# A nanobody against a Bradyrhizobium DUF6894 protein

A glutamate projects from a helix of the target, a DUF6894 family protein from Bradyrhizobium sp. LHD-71, and the starting nanobody gathers a tyrosine and a pair of arginines around it. Every structure and outcome here comes from computation, with no assay behind it.

The target sequence, possibly a single domain: MPRYFFNVYNGTERHVDDVGEVLLGCREAWHEATISAGQSLRGLDGKLLLGSDWCMEVLDESGHKLYSLHVSATVHE

The starting nanobody: QVQLVESGGGVVQPGRSLRLSCAASGSTSNLYRTGWYRQAPGKQRELVASIRISDGSTNYADSVKGRFTISRDNSKNTMYLQMNSLKPEDTAVYYCYAVGIPGVYVPDSSSYAYWGQGTQVTVSS

Modelled complex:
């Protein structure tokens, strides 16, 4: 079964997934990304810097980026 | 921090069963997925089984499907691997692991996962 990696940039730190998850395929990897992204945003507990981006990248075993999921926070003054 | 302690390894004859345990302690509320990897001498470590903590969804390596069962006791922060119909090919050091929710836990600079010290399983006649 293929392995997928879930890297996160939270606006200040890059969290590199060097373990990955063994999943059935790319559809399952996208499903995993949406679940973990929701938990990741909730777990920040308001600490995401305003004006910054949050990004999850899903990669395959070759390092090929399959999906990106972006959340942007904008300050309006 | 999270600490993981494995137990239940040993030497058994082919066809027999073992149950591995992995107790988690420390800051466990932000764990996302937990499971088992194994490493035989001279080989790369490989996934055996994993479980997503939020909903109990499981994955198994093809080589263990139907023989091994991963489970988790919600009240004890303990994960189990029931290993039935053991084969000599299952001989390895078994490591429990846990990963935190991406972007919430930043593990040590070399990895974002937590690992136990390993427990030896030997299947031989």

Numbering runs sequentially along each chain, without an antibody scheme. That glutamate is the target's Glu32, and its helical face continues through Ile35, Ser36, Gln39 and Ser40. Alongside lies an acid-rich target loop running from His15 to Leu24. Each step makes one or more replacements in the best design so far and is judged against it.

## The helical face and its surroundings

Step 1 is I101N, in CDR3. Modelled with the target, this variant appears to be a weaker binder. The binder's Ile101 lies against the target's Gln39 and Ser40, and with asparagine there the complex has no reliable pose. Although those target residues are polar, they seem to serve here as a surface for nonpolar packing.

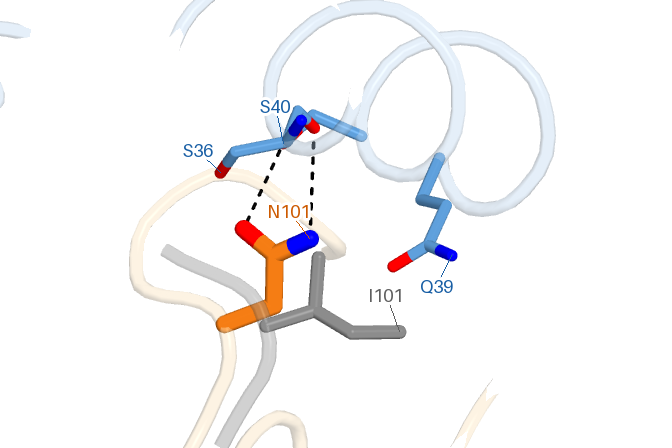
I101N beside target Ser36, Gln39 and Ser40, with the old side chain gray, the new one orange and target residues blue. Here and below, any dashes link polar atoms that lie close in one sampled model; some don't hold up in repeat predictions, and the text doesn't count them.

In step 2, swapping in R52P in CDR2 is predicted to weaken binding. The binder's Arg52 forms a salt bridge with the target's Glu32 and leans on its Ile35. Proline has neither the charge nor the reach, and it also constrains the backbone. Any of these could explain why the variant finds no convincing placement.

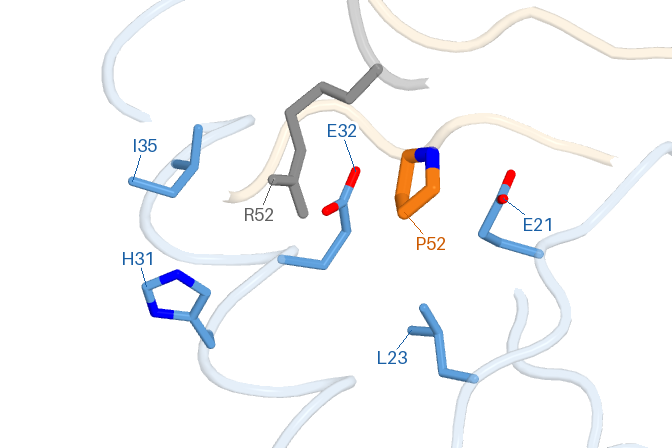
R52P with target Glu21, Leu23, His31, Glu32 and Ile35.

Step 3 combines R52I in CDR2 with P102N and Y112M in CDR3, and the computed outcome is a loss. Besides Arg52, the binder gives up Tyr112, which rests on the target's His15, and Pro102, which packs against target Ser36 and Met56 while its backbone hydrogen-bonds to Ser40. The pose becomes uncertain, and the blame cannot be divided.

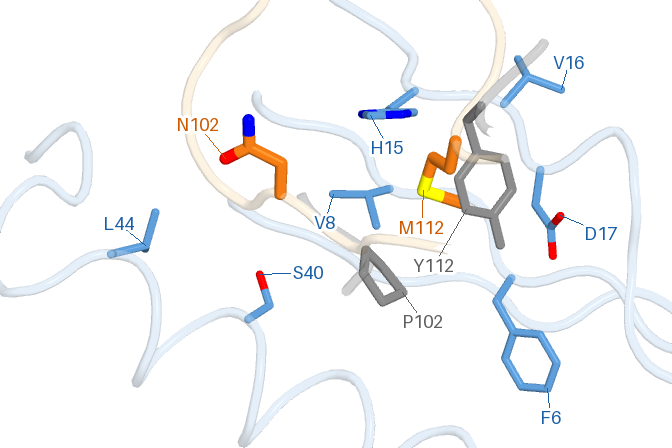
Y112M and P102N among target Phe6, Val8, His15, Val16, Asp17, Ser40 and Leu44.

Step 4 brings R33S, S54L and Y97S, one in each CDR, which render the binder less sticky in the prediction. The binder's Arg33 pairs with the target's Glu21 and Glu32, its Ser54 hydrogen-bonds to target Gln39, and its Tyr97 covers target Val19. A charge, a hydroxyl and a ring go at once, so the failure to dock clearly belongs to the group.

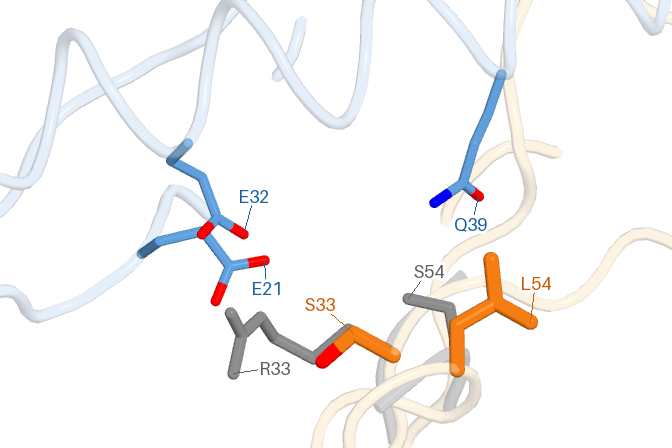
R33S and S54L, laid onto the earlier design's pose, with target Glu21, Glu32 and Gln39.

Step 5, I101T, probably leaves the binder holding less tightly, as modelled. Threonine keeps isoleucine's branching but is shorter and more polar, and again no dependable pose emerges. Together with asparagine, it suggests that the target's Gln39 and Ser40 favor hydrocarbon bulk at this position.

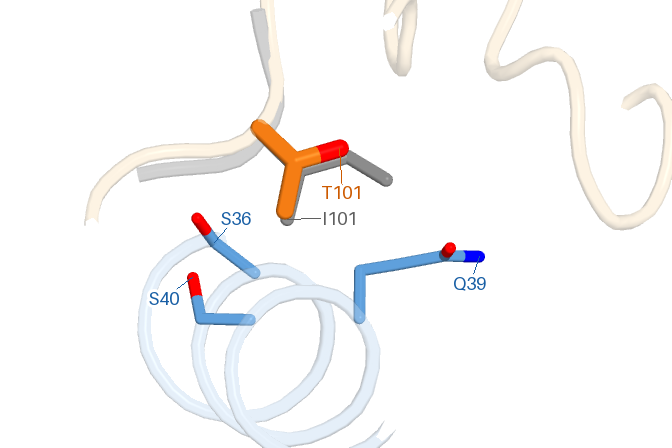
I101T beside target Ser36, Gln39 and Ser40.

## CDR1 and CDR3 along the helix

Step 6 is Y32R, in CDR1, and the modelled variant seems about the same as a binder. The binder's Tyr32 hydrogen-bonds to the target's Glu32 and lies across Glu32, Ser36 and Gln39. Arginine trades all that for a salt bridge with Glu32, while the bond from binder Ser54 to target Gln39 disappears. The new charge pair apparently only offsets what is lost, and the starting design stays in place.

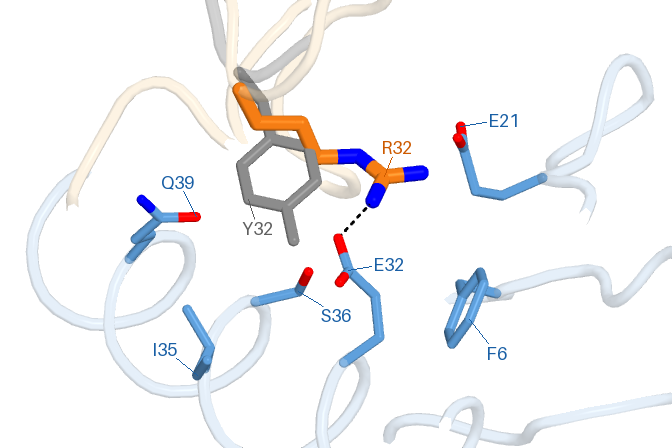
Y32R with target Phe6, Glu21, Glu32, Ile35, Ser36 and Gln39.

In step 7, swapping in I101Q, G103L and Y112V, all in CDR3, is expected to give a weaker binder. The binder's Gly103 only grazes the target near Val8, Asn10, His15, Ser40 and Leu44, where leucine might be crowded. Meanwhile binder Ile101 turns polar and Tyr112 loses the ring that meets target His15. No trustworthy pose results, which fits the earlier replacements of Ile101 without isolating a cause.

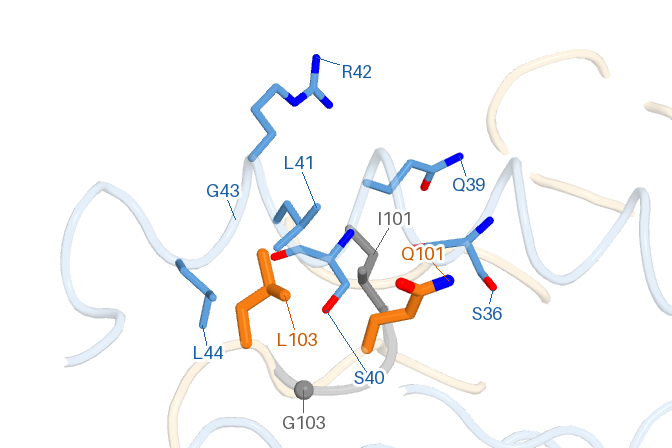
G103L and I101Q, laid onto the earlier design's pose, with target Ser36 and Gln39 through Leu44.

For step 8, P102G, the predicted effect on engagement is a loss, and the model cannot place the binder with confidence. Glycine could in principle keep the backbone bond to the target's Ser40, but it has no ring to set against Ser36 and Met56, and it loosens the loop. Proline probably supplies both packing and shape.

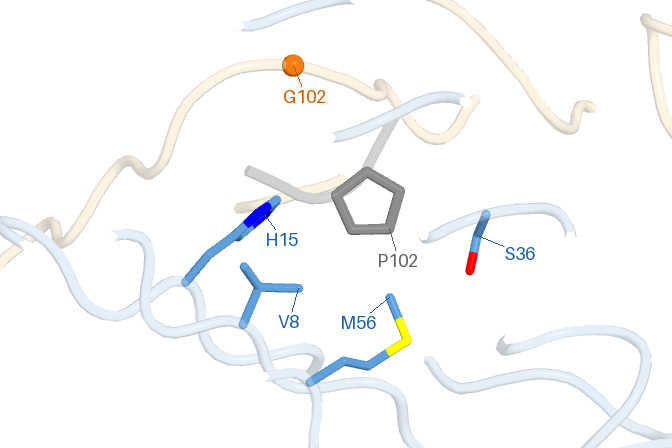
P102G, laid onto the earlier design's pose, with target Val8, His15, Ser36 and Met56.

Step 9, R33H in CDR1, renders the binder less sticky by prediction. Histidine is shorter than arginine and mostly neutral, so it is poorly suited to spanning the target's Glu21 and Glu32. The complex loses its defined pose, suggesting that this acidic spot needs a long, positive side chain.

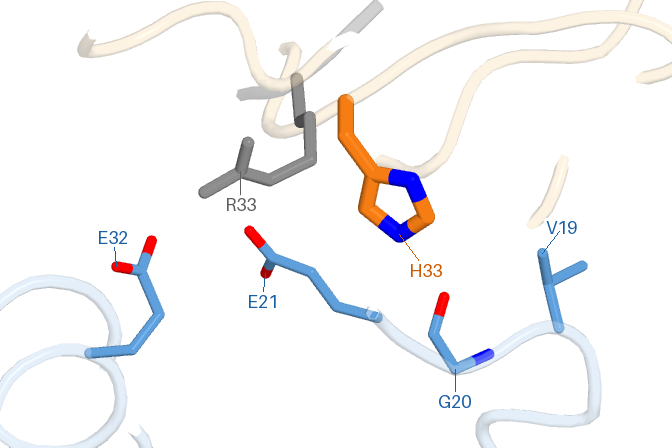
R33H with target Val19, Gly20, Glu21 and Glu32.

Step 10, Y32F, probably tightens binding, according to the model. Without the hydroxyl, the hydrogen bond to the target's Glu32 goes, but the ring keeps its packing and now reaches Ile35 too. Elsewhere, binder Tyr97 packs against and hydrogen-bonds to target Glu21, and binder Ala113 meets target Val19. Binder Tyr37 leaves Val19, and Ser54 releases target Gln39. A plain ring seems to seat better on the helix, and Phe32 is carried forward.

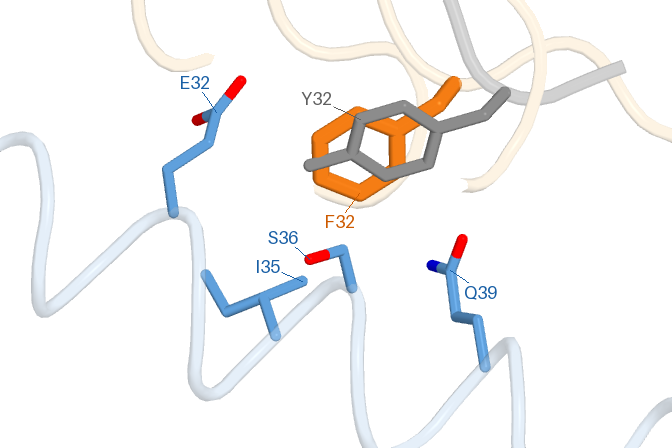
Y32F against target Glu32, Ile35, Ser36 and Gln39.

## The acidic loop and its neighbours

Step 11 is V99R, in CDR3, and in the modelled complex it looks to be a stronger binder. Valine hardly reaches the target's Val19 and Glu21. Arginine forms salt bridges with Asp17 and Glu21, hydrogen-bonds to the Gly20 backbone, and lies along Gly20 and Glu21. Binder Val106 also picks up target His15. Binder Arg33 gives up its bridge to Glu21 but keeps the one to Glu32, so the arginines appear to share out the acids. Arg99 joins the best design so far.

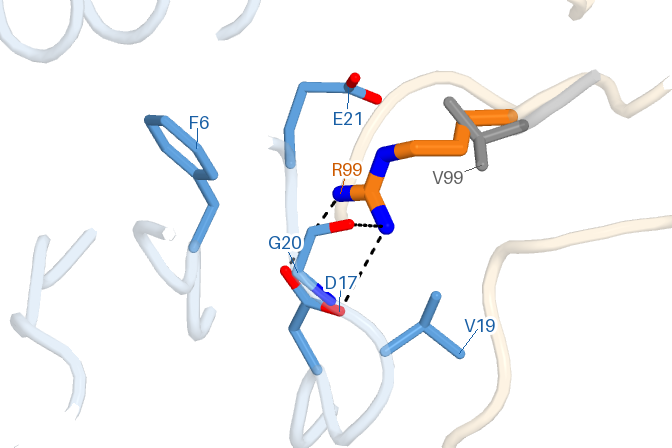
V99R with target Phe6, Asp17, Val19, Gly20 and Glu21.

In step 12, swapping in N59I in CDR2 with P102Q and G103L in CDR3 is predicted to leave a far weaker binder. The binder's Asn59 touches the target's Met1 and hydrogen-bonds to its Val22 backbone; isoleucine drops that bond and packs on Met1, Leu23 and Leu24. Binder Gln102 merely brushes target Ser40, giving up proline's backbone bond there and its packing on Phe6, Ser36 and Met56.

Binder Leu103 settles on target Ser40 and binder Tyr105 finds target Lys47, while binder Arg99 and Val106 lose their packing on target Glu21 and His15 respectively. Removing the proline is a plausible cause, given P102G, but this step does not separate the replacements.

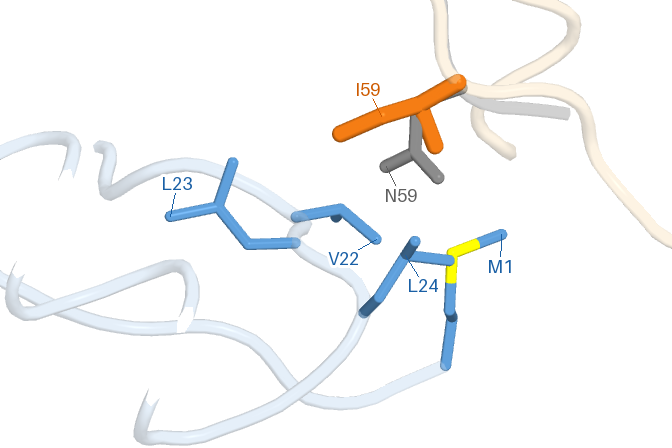
N59I with target Met1, Val22, Leu23 and Leu24.

For step 13, F32Y, the computed outcome is a loss. Restoring the hydroxyl restores the hydrogen bond to the target's Glu32, but the ring leaves Ile35, and binder Pro102 comes off target Met56. The bond apparently does not repay that packing, so Phe32 stays.

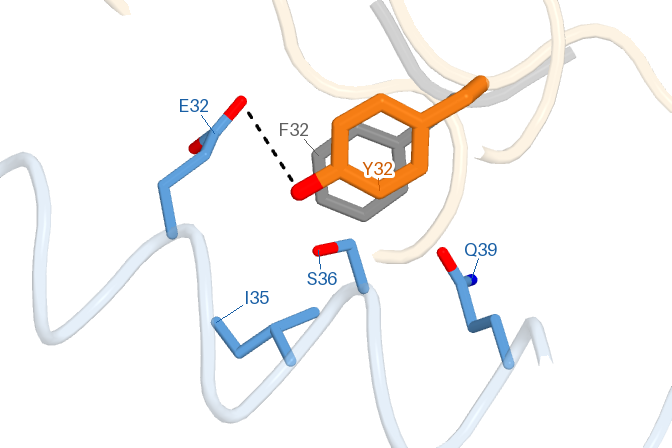
F32Y against target Glu32, Ile35, Ser36 and Gln39.

Step 14 joins N59L in CDR2 with S111L and Y112N in CDR3, rendering the binder stickier in the prediction. Leucine at binder position 59 exchanges the bond to the target's Val22 backbone for a nonpolar fit against Met1, Leu23 and Leu24. Binder Leu111, like the serine before it, only skims target Asp18. Binder Asn112 makes no lasting contact where tyrosine covered target His15 and Asp17, and binder Arg99 loses its bond to target Gly20 and its packing on Glu21.

The hydrophobic patch is the most visible gain, but isoleucine reaches the same residues in step 12 with a very different result, and no variant tests Leu59 alone. All three replacements are carried forward together.

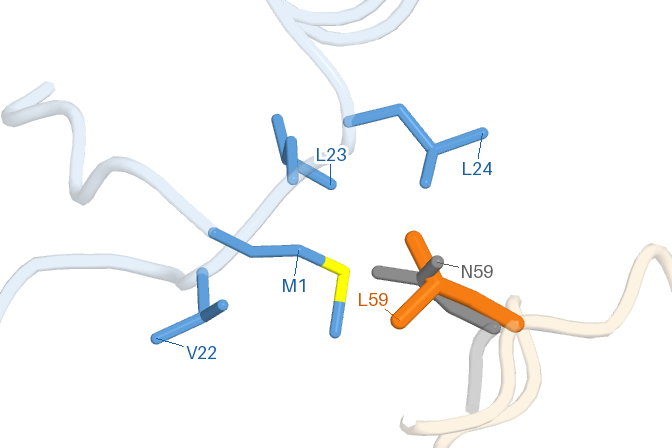
N59L with target Met1, Val22, Leu23 and Leu24.

## CDR1 beside the target's Glu32

Step 15, R33L, probably leaves the binder holding far less tightly, as computed. The binder's Arg33 still packs on the target's Glu21 and pairs with Glu32. Leucine puts an uncharged group between those acids, and no credible pose remains. As with histidine, the missing charge and reach are the likely cause, even with Arg99 present in the binder.

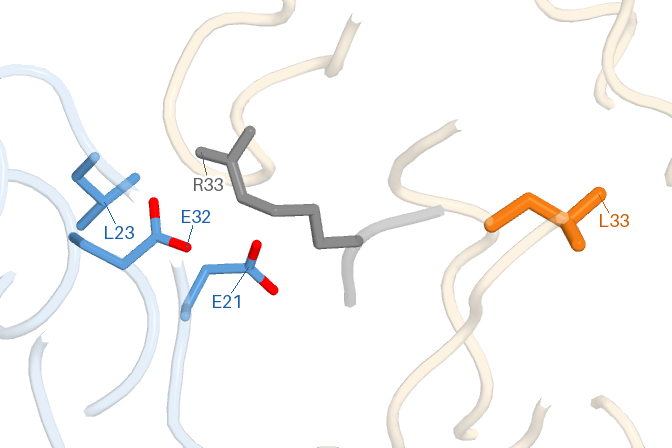
R33L, laid onto the earlier design's pose, with target Glu21, Leu23 and Glu32.

Step 16 is F32Y on the updated background, and the modelled variant seems a weaker binder. Tyrosine again gains the bond to the target's Glu32 and loses Ile35. Binder Arg99 recovers its bond to the target's Gly20 backbone, while binder Arg52 loses one to target His31. The preference for phenylalanine holds in each background tried.

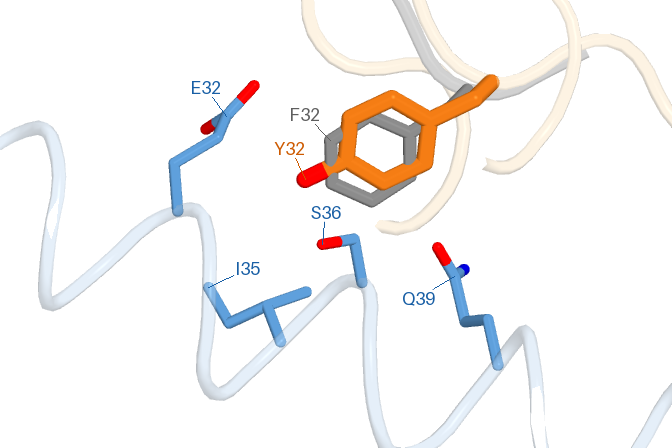
F32Y with target Glu32, Ile35, Ser36 and Gln39.

## The whole interface

The best design overall comes from step 14 and carries Y32F, N59L, V99R, S111L and Y112N. It is predicted to bind far better than the start, with a confidently modelled interface.

Its sequence: QVQLVESGGGVVQPGRSLRLSCAASGSTSNLFRTGWYRQAPGKQRELVASIRISDGSTLYADSVKGRFTISRDNSKNTMYLQMNSLKPEDTAVYYCYARGIPGVYVPDSSLNAYWGQGTQVTVSS

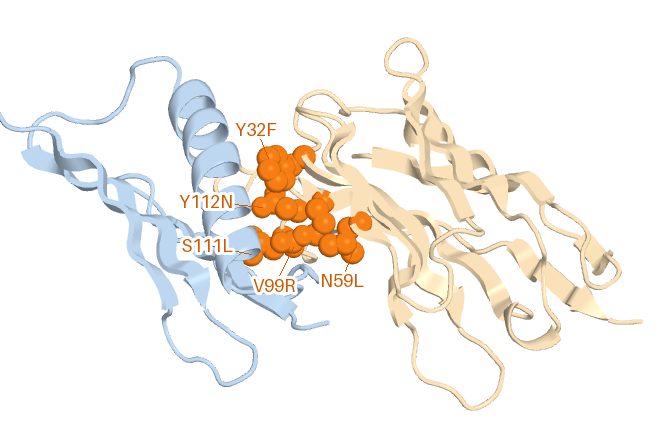
The final complex, with the target pale blue, the binder pale orange and the side chains that differ from the start as orange spheres.

The predictions favor long, positive side chains facing this target's acids: binder Arg33 and Arg52 at Glu32, and binder Arg99 at Asp17 and Glu21. Along the helix they favor nonpolar packing, with binder Phe32 across Glu32, Ile35, Ser36 and Gln39, and binder Ile101 on Gln39 and Ser40. The binder's Pro102 sits against target Phe6, Ser36 and Met56, its backbone bonded to Ser40.

Binder Leu59 suits the target's Met1, Leu23 and Leu24, though its support comes only from a combined step. Binder Tyr37, Leu47, Tyr97 and Ala113 complete the interface at target Arg3, Val22, Glu21 and Val19 respectively, but none is tested alone.

The predictions argue against removing the binder's arginines at 33 and 52, making position 101 polar, or giving up the proline at 102. At binder position 32 they prefer the bare ring, since neither a hydroxyl nor a charge aimed at the target's Glu32 appears worth the packing it costs.